The starting design was a 68-residue minibinder with three helices, set against a largely helical face of profilin from Coemansia.

Target sequence: MSGWDQYVQQIASMGGVEKVAIVGEYHDASTNAVQKSVWAKNSGFKDDAASTKCLLDLLDFQNNIPTFQASGIYPEPNVKFMFVRPDENYIVGKKNQDTLYVVSFKQGVFVVIHNSEGVAGNILNTVNKLADHIRTSYGA

Starting design: NSELSEEEEEERRRRALAAPSPEDQIRFLEELAEDMEEEVKRTGDPKGRRQLERFREAFEEMKREAAQ

This is the structural model for those sequences.
């Protein structure tokens, strides 16, 4: 089990948190290409190619704010969250009683979906503190 | 000739080492749980208390597994 899997488990333990993923990128110097992958996730997110593509596309969320404002955020195929607000390192989306956070740590993002049982401020704060820790400790 | 250049091997090591170490995770998660405790005490929020309890339970399981 990787350390990324452990962070997923800690976030998922917080109650009301249904889906958690860590999505990252790696620059392959031999091909001069950026390689994107899902570094860890719980069983809430599906493994199929379409679901994976939705997650990978969120790596570039900071360049897509106008699209999200106009068309919504799709963390899964055909699952639309209404864009609520941006912040320096994250965005918030809402769909019915579910809340989406996409939180950047440079090399990647946390993607977190919680239901109404989740304590929104505590979950977001926890994810933000994890992202800050990664940015300062691992150069992410 | 190796299959990977020295730079490529260093980059792979960096990606692998980007994963947090168990010791770093334990230290940071302990600090985070303490921060959550202070917030729960300040607000008195019973949902926040239950959330912290679940967080600590998962953290203790991680520590038990790491101690093997």
């Amino acid at each position: 089990m990787s350390g990324w899997d452990q962070y997923v488990q800690q976030i998922a333990s917080m109650g009301g948190v249904e889906k958690v993923a860590i999505v990252g990128e790696y620059h392959d110097a031999s091909t001069n290409a950026v390689q994107k992958s899902v570094w860890a996730k719980n069983s809430g997110f599906k493994d199929d190619a379409a679901s994976t593509k939705c997650l990978l596309d969120l790596l570039d969320f900071q360049n897509n704010i106008p699209t999200f404002q106009a068309s919504g955020i799709y963390p899964e195929p055909n699952v639309k969250f209404m864009f609520v607000r941006p912040d320096e390192n994250y965005i918030v989306g809402k769909k019915n009683q579910d809340t989406l956070y996409v939180v950047s740590f440079k090399q990647g993002v946390f993607v977190v979906i919680h239901n109404s049982e989740g304590v929104a401020g505590n979950i977001l704060n926890t994810v933000n503190k994890l992202a800050d820790h990664i940015r300062t400790s691992y150069g992410a | 000739n190796s299959e990977l250049s020295e730079e490529e091997e260093e980059e792979r090591r960096r990606r692998a080492l980007a994963a947090p170490s168990p010791e770093d995770q334990i230290r940071f998660l302990e600090e985070l749980a303490e921060d959550m405790e202070e917030e729960v005490k300040r607000t008195g929020d019973p949902k926040g208390r239950r959330q912290l309890e679940r967080f600590r339970e998962a953290f203790e399981e991680m520590k038990r597994e790491a101690a093997q």

Every structure and outcome here was computed, and none was measured in a lab.

In the binder's first connecting loop, Pro20 nestled against target Gly3, Trp4, Tyr7 and Tyr138. The second helix ran from Gln25, beside target Gly3, through the nonpolar Phe28, Leu29 and Leu32 to Asp35, which formed a salt bridge with target Lys129. The third helix lay along target Gln6, Gln10 and Met14 and reached Val119 and Asn122. Each candidate was made from the template, the best design at that point, and compared with it.

The first candidate carried P20M and Q25T, and the predicted call was reduced binding. Binder Pro20 had rested among the target's aromatic rings, while Gln25 had hydrogen-bonded to the backbone of target Gly3 and touched Gln6 and Tyr7. The candidate could not be placed reliably. A floppier loop or threonine's shorter reach could have been responsible.

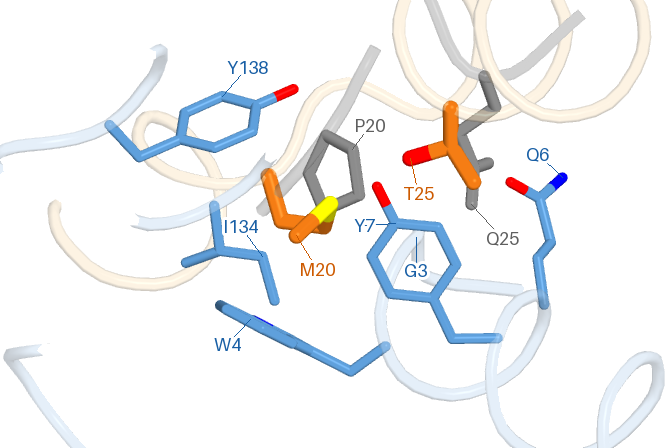
P20M and Q25T near target Gly3, Trp4, Tyr7 and Tyr138, with old side chains in gray, new ones in orange and target residues in blue. These views use one predicted model apiece and draw its polar contacts as dashes; the text goes by what most predictions agree on, which may be fewer bonds.

L29T with K47I was expected to weaken binding greatly. Binder Leu29 had leaned on target Gln10, and binder Lys47 on target Val119. No dependable pose emerged, so the loss of nonpolar bulk at position 29 could not be separated from the loss of a long, charged side chain at 47.

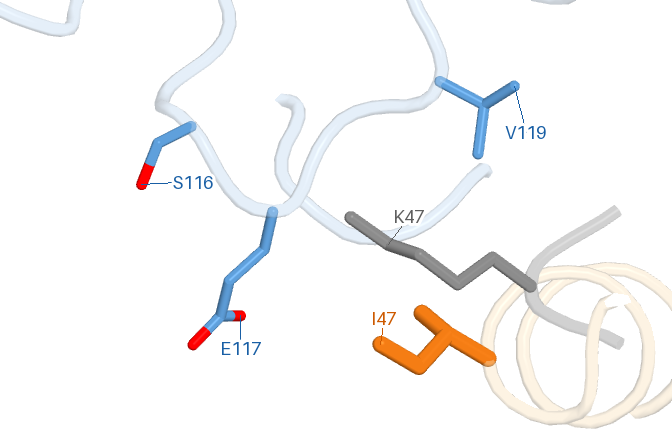
K47I beside target Ser116, Glu117 and Val119.

With L32Q and K47A, predicted binding went down sharply. Binder Leu32 had lain against target Lys129, and glutamine made that position polar, while alanine removed most of the side chain that had reached target Val119. Either change might have mattered, but the new contacts were uncertain.

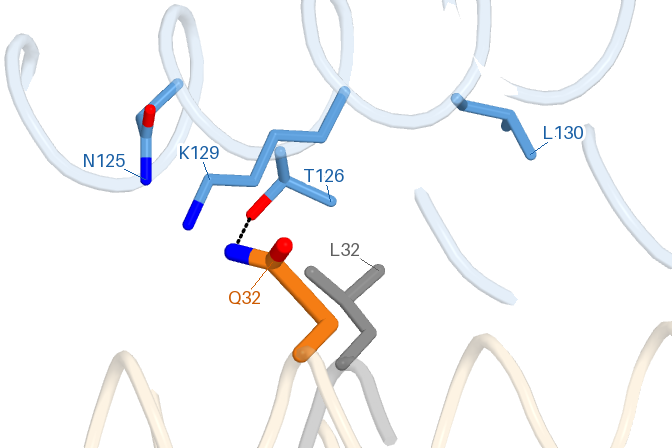
L32Q beside target Thr126, Lys129 and Leu130.

Introducing E11V and Q25I into the binder lowered its modelled affinity. Glu11, in its first helix, had made no lasting contact with the target. Suspicion therefore fell on binder Ile25, whose side chain could not replace the hydrogen bond to target Gly3, although the pose was unresolved and an effect of E11V on folding remained possible.

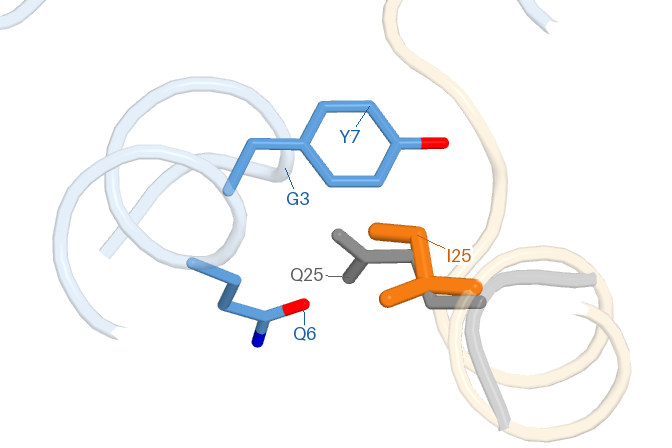
Q25I beside target Gly3, Gln6 and Tyr7.

Given R15W and A18V, the model expected essentially unaltered binding. Binder position 15 stayed out of steady contact, and Val18 grazed target Trp4, where Ala18 had grazed both Trp4 and Tyr138. Binder Leu32 picked up target Thr126 without evident benefit. Both mutations seemed peripheral, and the starting design remained the template.

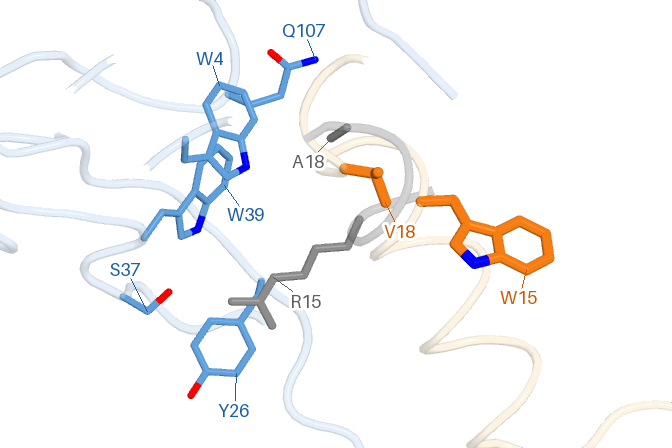
R15W and A18V with target Trp4, Tyr26 and Trp39.

For F28L with L32T, the prediction was reduced binding. Binder Phe28 had covered target Lys129, Leu130 and His133, and binder Leu32 had shared that lysine. The candidate found no convincing position. Shrinking both side chains together may have left too little nonpolar surface facing that target helix.

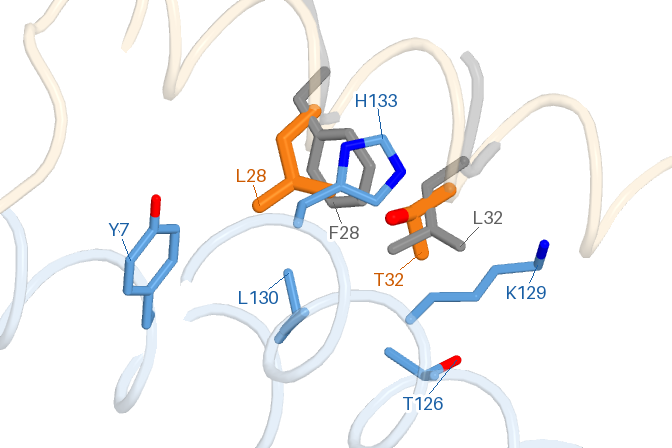
F28L and L32T opposite target Lys129, Leu130 and His133.

A16G with A58R was expected to improve binding. Binder Ala58 had only brushed target Gln10 and Ser13, whereas Arg58 lay along Gln9, Gln10 and Ser13 and hydrogen-bonded to target Gln6. A long side chain with a polar tip plausibly suited this polar stretch, though binder Gly16, now skimming target Tyr26, may also have helped. Binder Asp24 settled against target Tyr138, and binder Gln25 drew away from target Gln6. This candidate became the template.

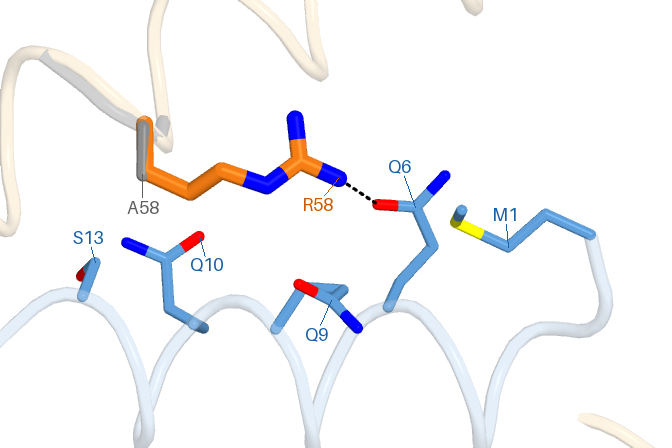
A58R alongside target Gln6, Gln9, Gln10 and Ser13.

With R13K and Q51E, computed binding fell steeply. Binder Arg13 had touched target Tyr26. Binder Gln51 had hydrogen-bonded to target Asn122 and the Met14 backbone while resting on Met14 and Val119. Charged glutamate cannot donate a hydrogen bond to a backbone carbonyl, which offered a likely reason, but there was no trustworthy pose to confirm it and R13K was not ruled out.

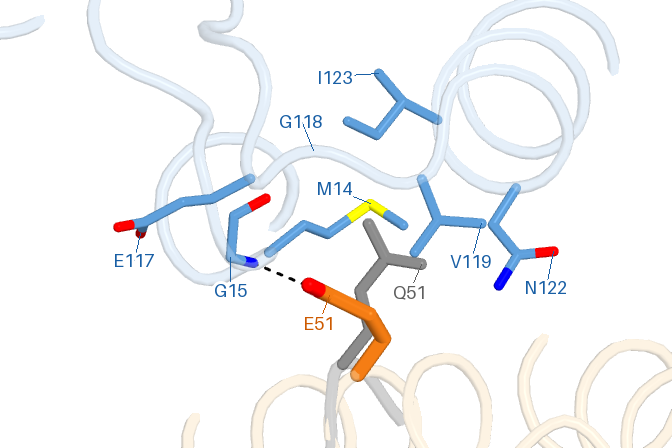
Q51E among target Met14, Gly15, Val119 and Asn122.

Introducing S21P and L29F raised the binder's predicted affinity. Its Phe29 kept leucine's contact with target Gln10 and added Tyr7, a natural partner for an aromatic ring. Binder Pro21 made no steady contact but may have stiffened the loop, where Leu17 and Ala18 gained backbone hydrogen bonds to target Trp4 and Tyr138, respectively. Binder Ala19 also replaced Pro20 against target Gly3. These gains apparently outweighed the loss of binder Asp24's hydrogen bonds to target His133 and Tyr138, and both mutations joined the template.

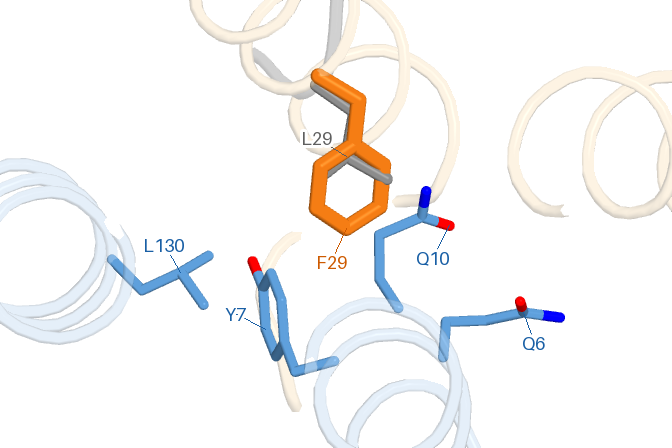
L29F near target Tyr7, Gln10 and Leu130.

Given Q51N alone, the model expected diminished binding. Asparagine kept the amide on a side chain one carbon shorter. It hydrogen-bonded to the backbone of target Gly15 but gave up glutamine's contacts with Met14, Val119 and Asn122, and binder Arg54 lost its contact with target Gly15. The position appeared to need glutamine's reach as well as its chemistry.

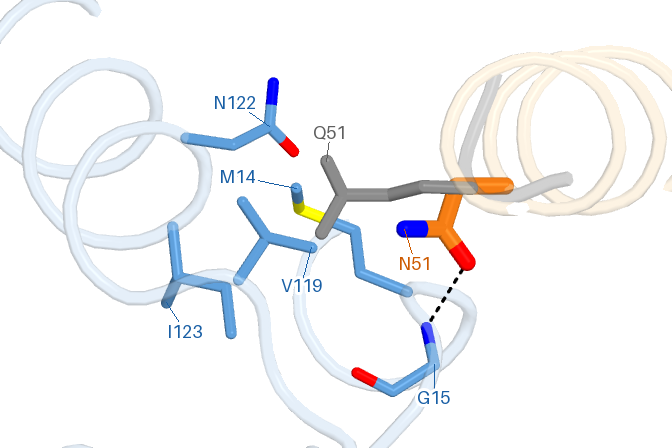
Q51N near target Met14, Gly15 and Asn122.

Next came A18E with F55H, and the predicted call was weaker binding. Binder Glu18 preserved the backbone hydrogen bond to target Tyr138. Binder His55 retained phenylalanine's contacts with target Gln10 and added a hydrogen bond there, while binder Arg54 gained target Ser13. The contacts did not explain the decline.

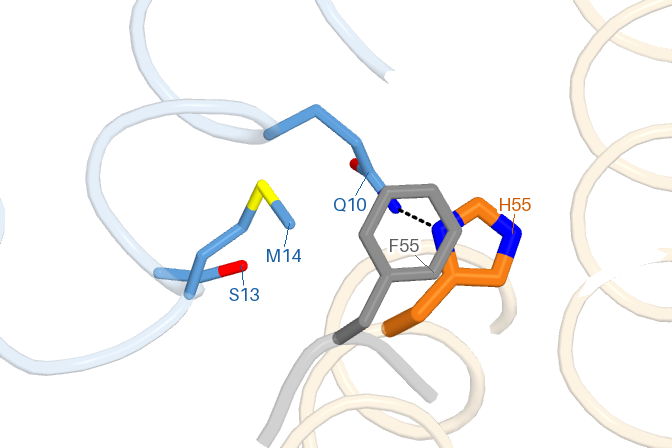
F55H beside target Gln10, Ser13 and Met14.

F55R with R58E was expected to weaken binding severely. Both of the original binder residues had met target Gln10, and Arg58 had also bonded to target Gln6. The new arrangement was too uncertain to read. Putting a charge in place of the ring, or a shorter acid in place of arginine, may have disrupted the fit along that helix.

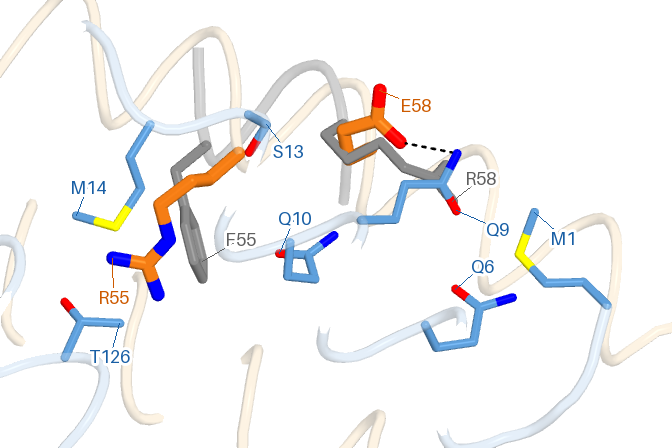
F55R and R58E along target Gln6, Gln10, Ser13 and Met14.

With F29T alone, modelled binding went far down. Binder Thr29 still touched target Gln10 but no longer reached Tyr7, and binder Pro20 lost target His133 and Ser137. New contacts by binder Gln25, Leu32 and Gln51 did not compensate. This isolated the value of phenylalanine over threonine, probably its broad nonpolar surface, and agreed with the earlier candidate carrying L29T.

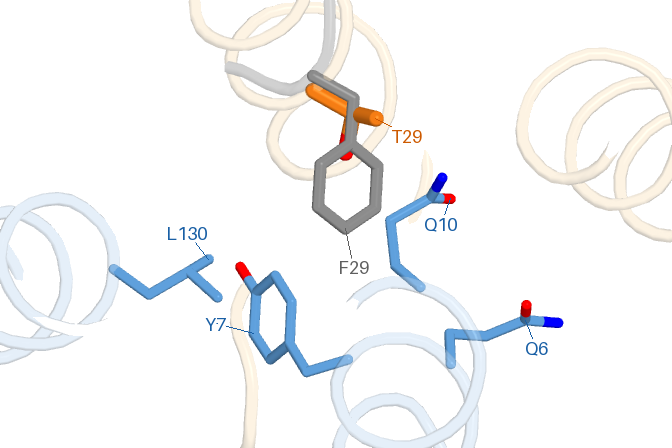
F29T near target Tyr7, Gln10 and Leu130.

Introducing A19Y and F55H greatly lowered the computed affinity. Binder Ala19 had sat against target Gly3 and Trp4, with a backbone hydrogen bond to Tyr138, and tyrosine may have been too bulky there. No reliable pose showed this, however, and F55H, facing target Gln10, had already appeared in a candidate predicted to bind less well.

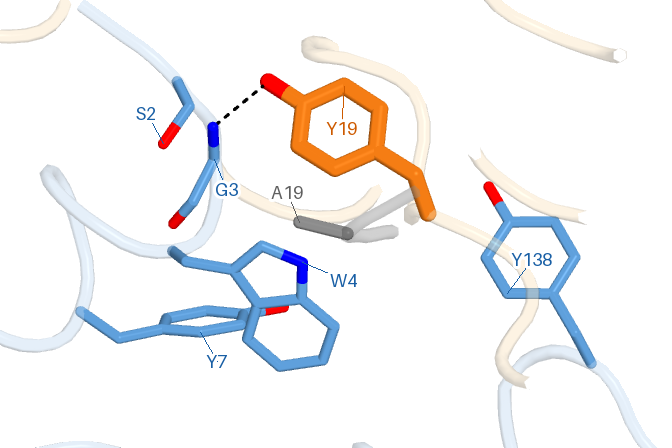
A19Y beside target Gly3, Trp4 and Tyr138.

Given Q25M and F28V, the model expected much diminished binding. Binder Met25 touched target Gln6 and Tyr7 but lacked the hydrogen bond to Gly3. Binder Val28 kept target His133 while losing Lys129 and Leu130. Either loss could have outweighed the new contacts of binder Phe29 with target Leu130 and of binder Met36 with target Met14 and Asn122.

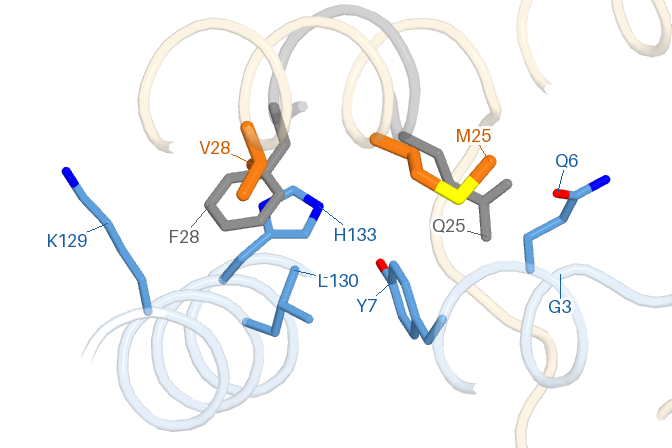
Q25M and F28V with target Gly3, Tyr7, Leu130 and His133.

For L32Y with F55P, the prediction was greatly reduced binding. Binder Tyr32 kept target Lys129, added Asn125 and hydrogen-bonded to Asn122 and Thr126. Binder Pro55 touched target Ser13 and Met14 but abandoned Gln10. Hydrogen bonds from binder Ala19, Gln25 and Gln51 to target Tyr138, Gly3 and Met14, respectively, also disappeared. Proline may have distorted the third helix, or tyrosine may have levered the binder out of register.

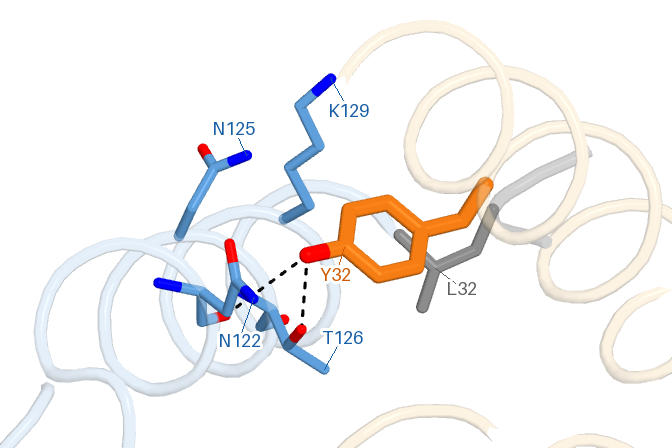
L32Y against target Asn122, Asn125, Thr126 and Lys129.

F28I alone was expected to improve binding. Binder Ile28 held target Leu130 and His133 while releasing Lys129. Binder Phe29 and Leu32 both gained target Leu130, and binder Met36 reached target Met14, although binder Pro20 lost target His133. The more compact side chain seemingly let the second helix settle closer. Leucine and valine had been tried here only alongside other mutations, so their own effects remained unknown. F28I entered the template.

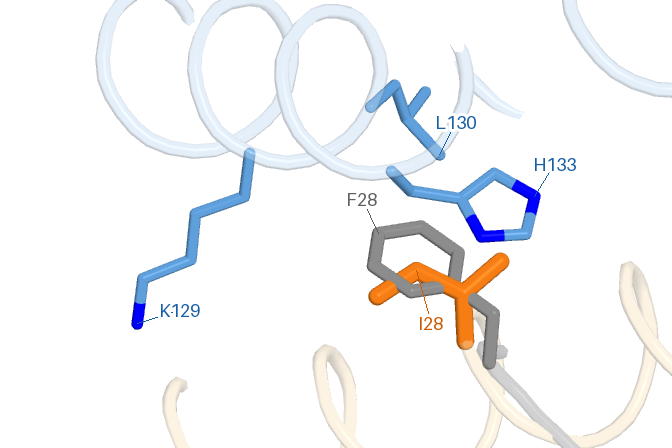
F28I opposite target Lys129, Leu130 and His133.

With A19P and M62I, predicted binding dropped sharply. Binder Pro19 kept alanine's contacts with target Gly3 and Trp4 and added a backbone hydrogen bond to Tyr138. Binder Ile62 touched target Gln6, as methionine had. Nothing in these contacts accounted for the drop, and the template was kept.

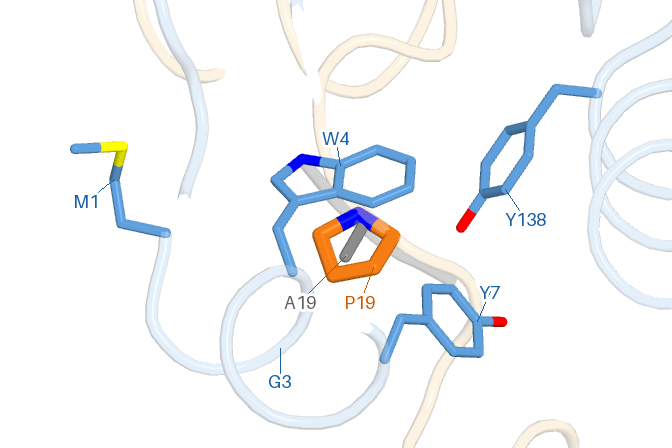
A19P near target Gly3, Trp4 and Tyr138.

The best design overall carried A16G, S21P, F28I, L29F and A58R. It had a confidently modelled interface and was predicted to bind far better than the starting design.

Final design: NSELSEEEEEERRRRGLAAPPPEDQIRIFEELAEDMEEEVKRTGDPKGRRQLERFRERFEEMKREAAQ

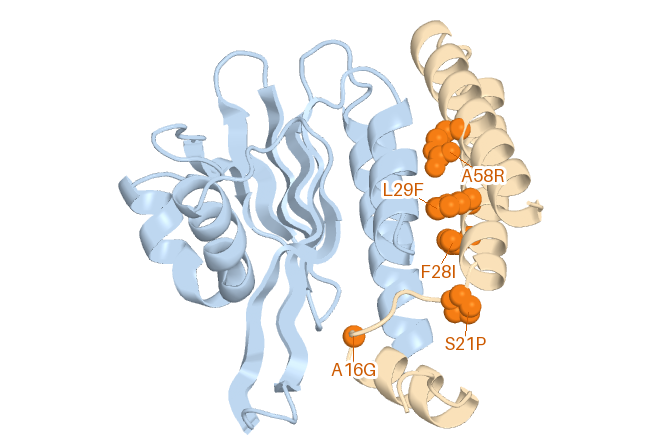
The whole final complex, with the target in pale blue, the binder in pale orange and side chains that differ from the start as orange spheres.

Against this target, the predictions favored a nonpolar center on the binder's second helix, with compact Ile28, aromatic Phe29 and Leu32 gathered on target Leu130 and the ring also meeting target Tyr7 and Gln10. Around it they favored long polar side chains: binder Gln25 for the backbone of target Gly3, binder Gln51 for target Met14 and Asn122, and binder Arg58 for the target's stretch from Gln6 to Ser13. They also favored keeping the binder's small Ala19 and rigid Pro20 by target Trp4, its Phe55 on target Gln10 and Met14, and its Lys47 by target Ser116 and Glu117.

The evidence was cleanest at binder positions 28, 29 and 51, which were each mutated alone. The clearest things to avoid were a small polar residue at 29 and a shortened amide at 51. Paired mutations also argued against removing the amide at 25 or replacing binder Ala19, Leu32 or Phe55, even when a replacement offered extra hydrogen bonds.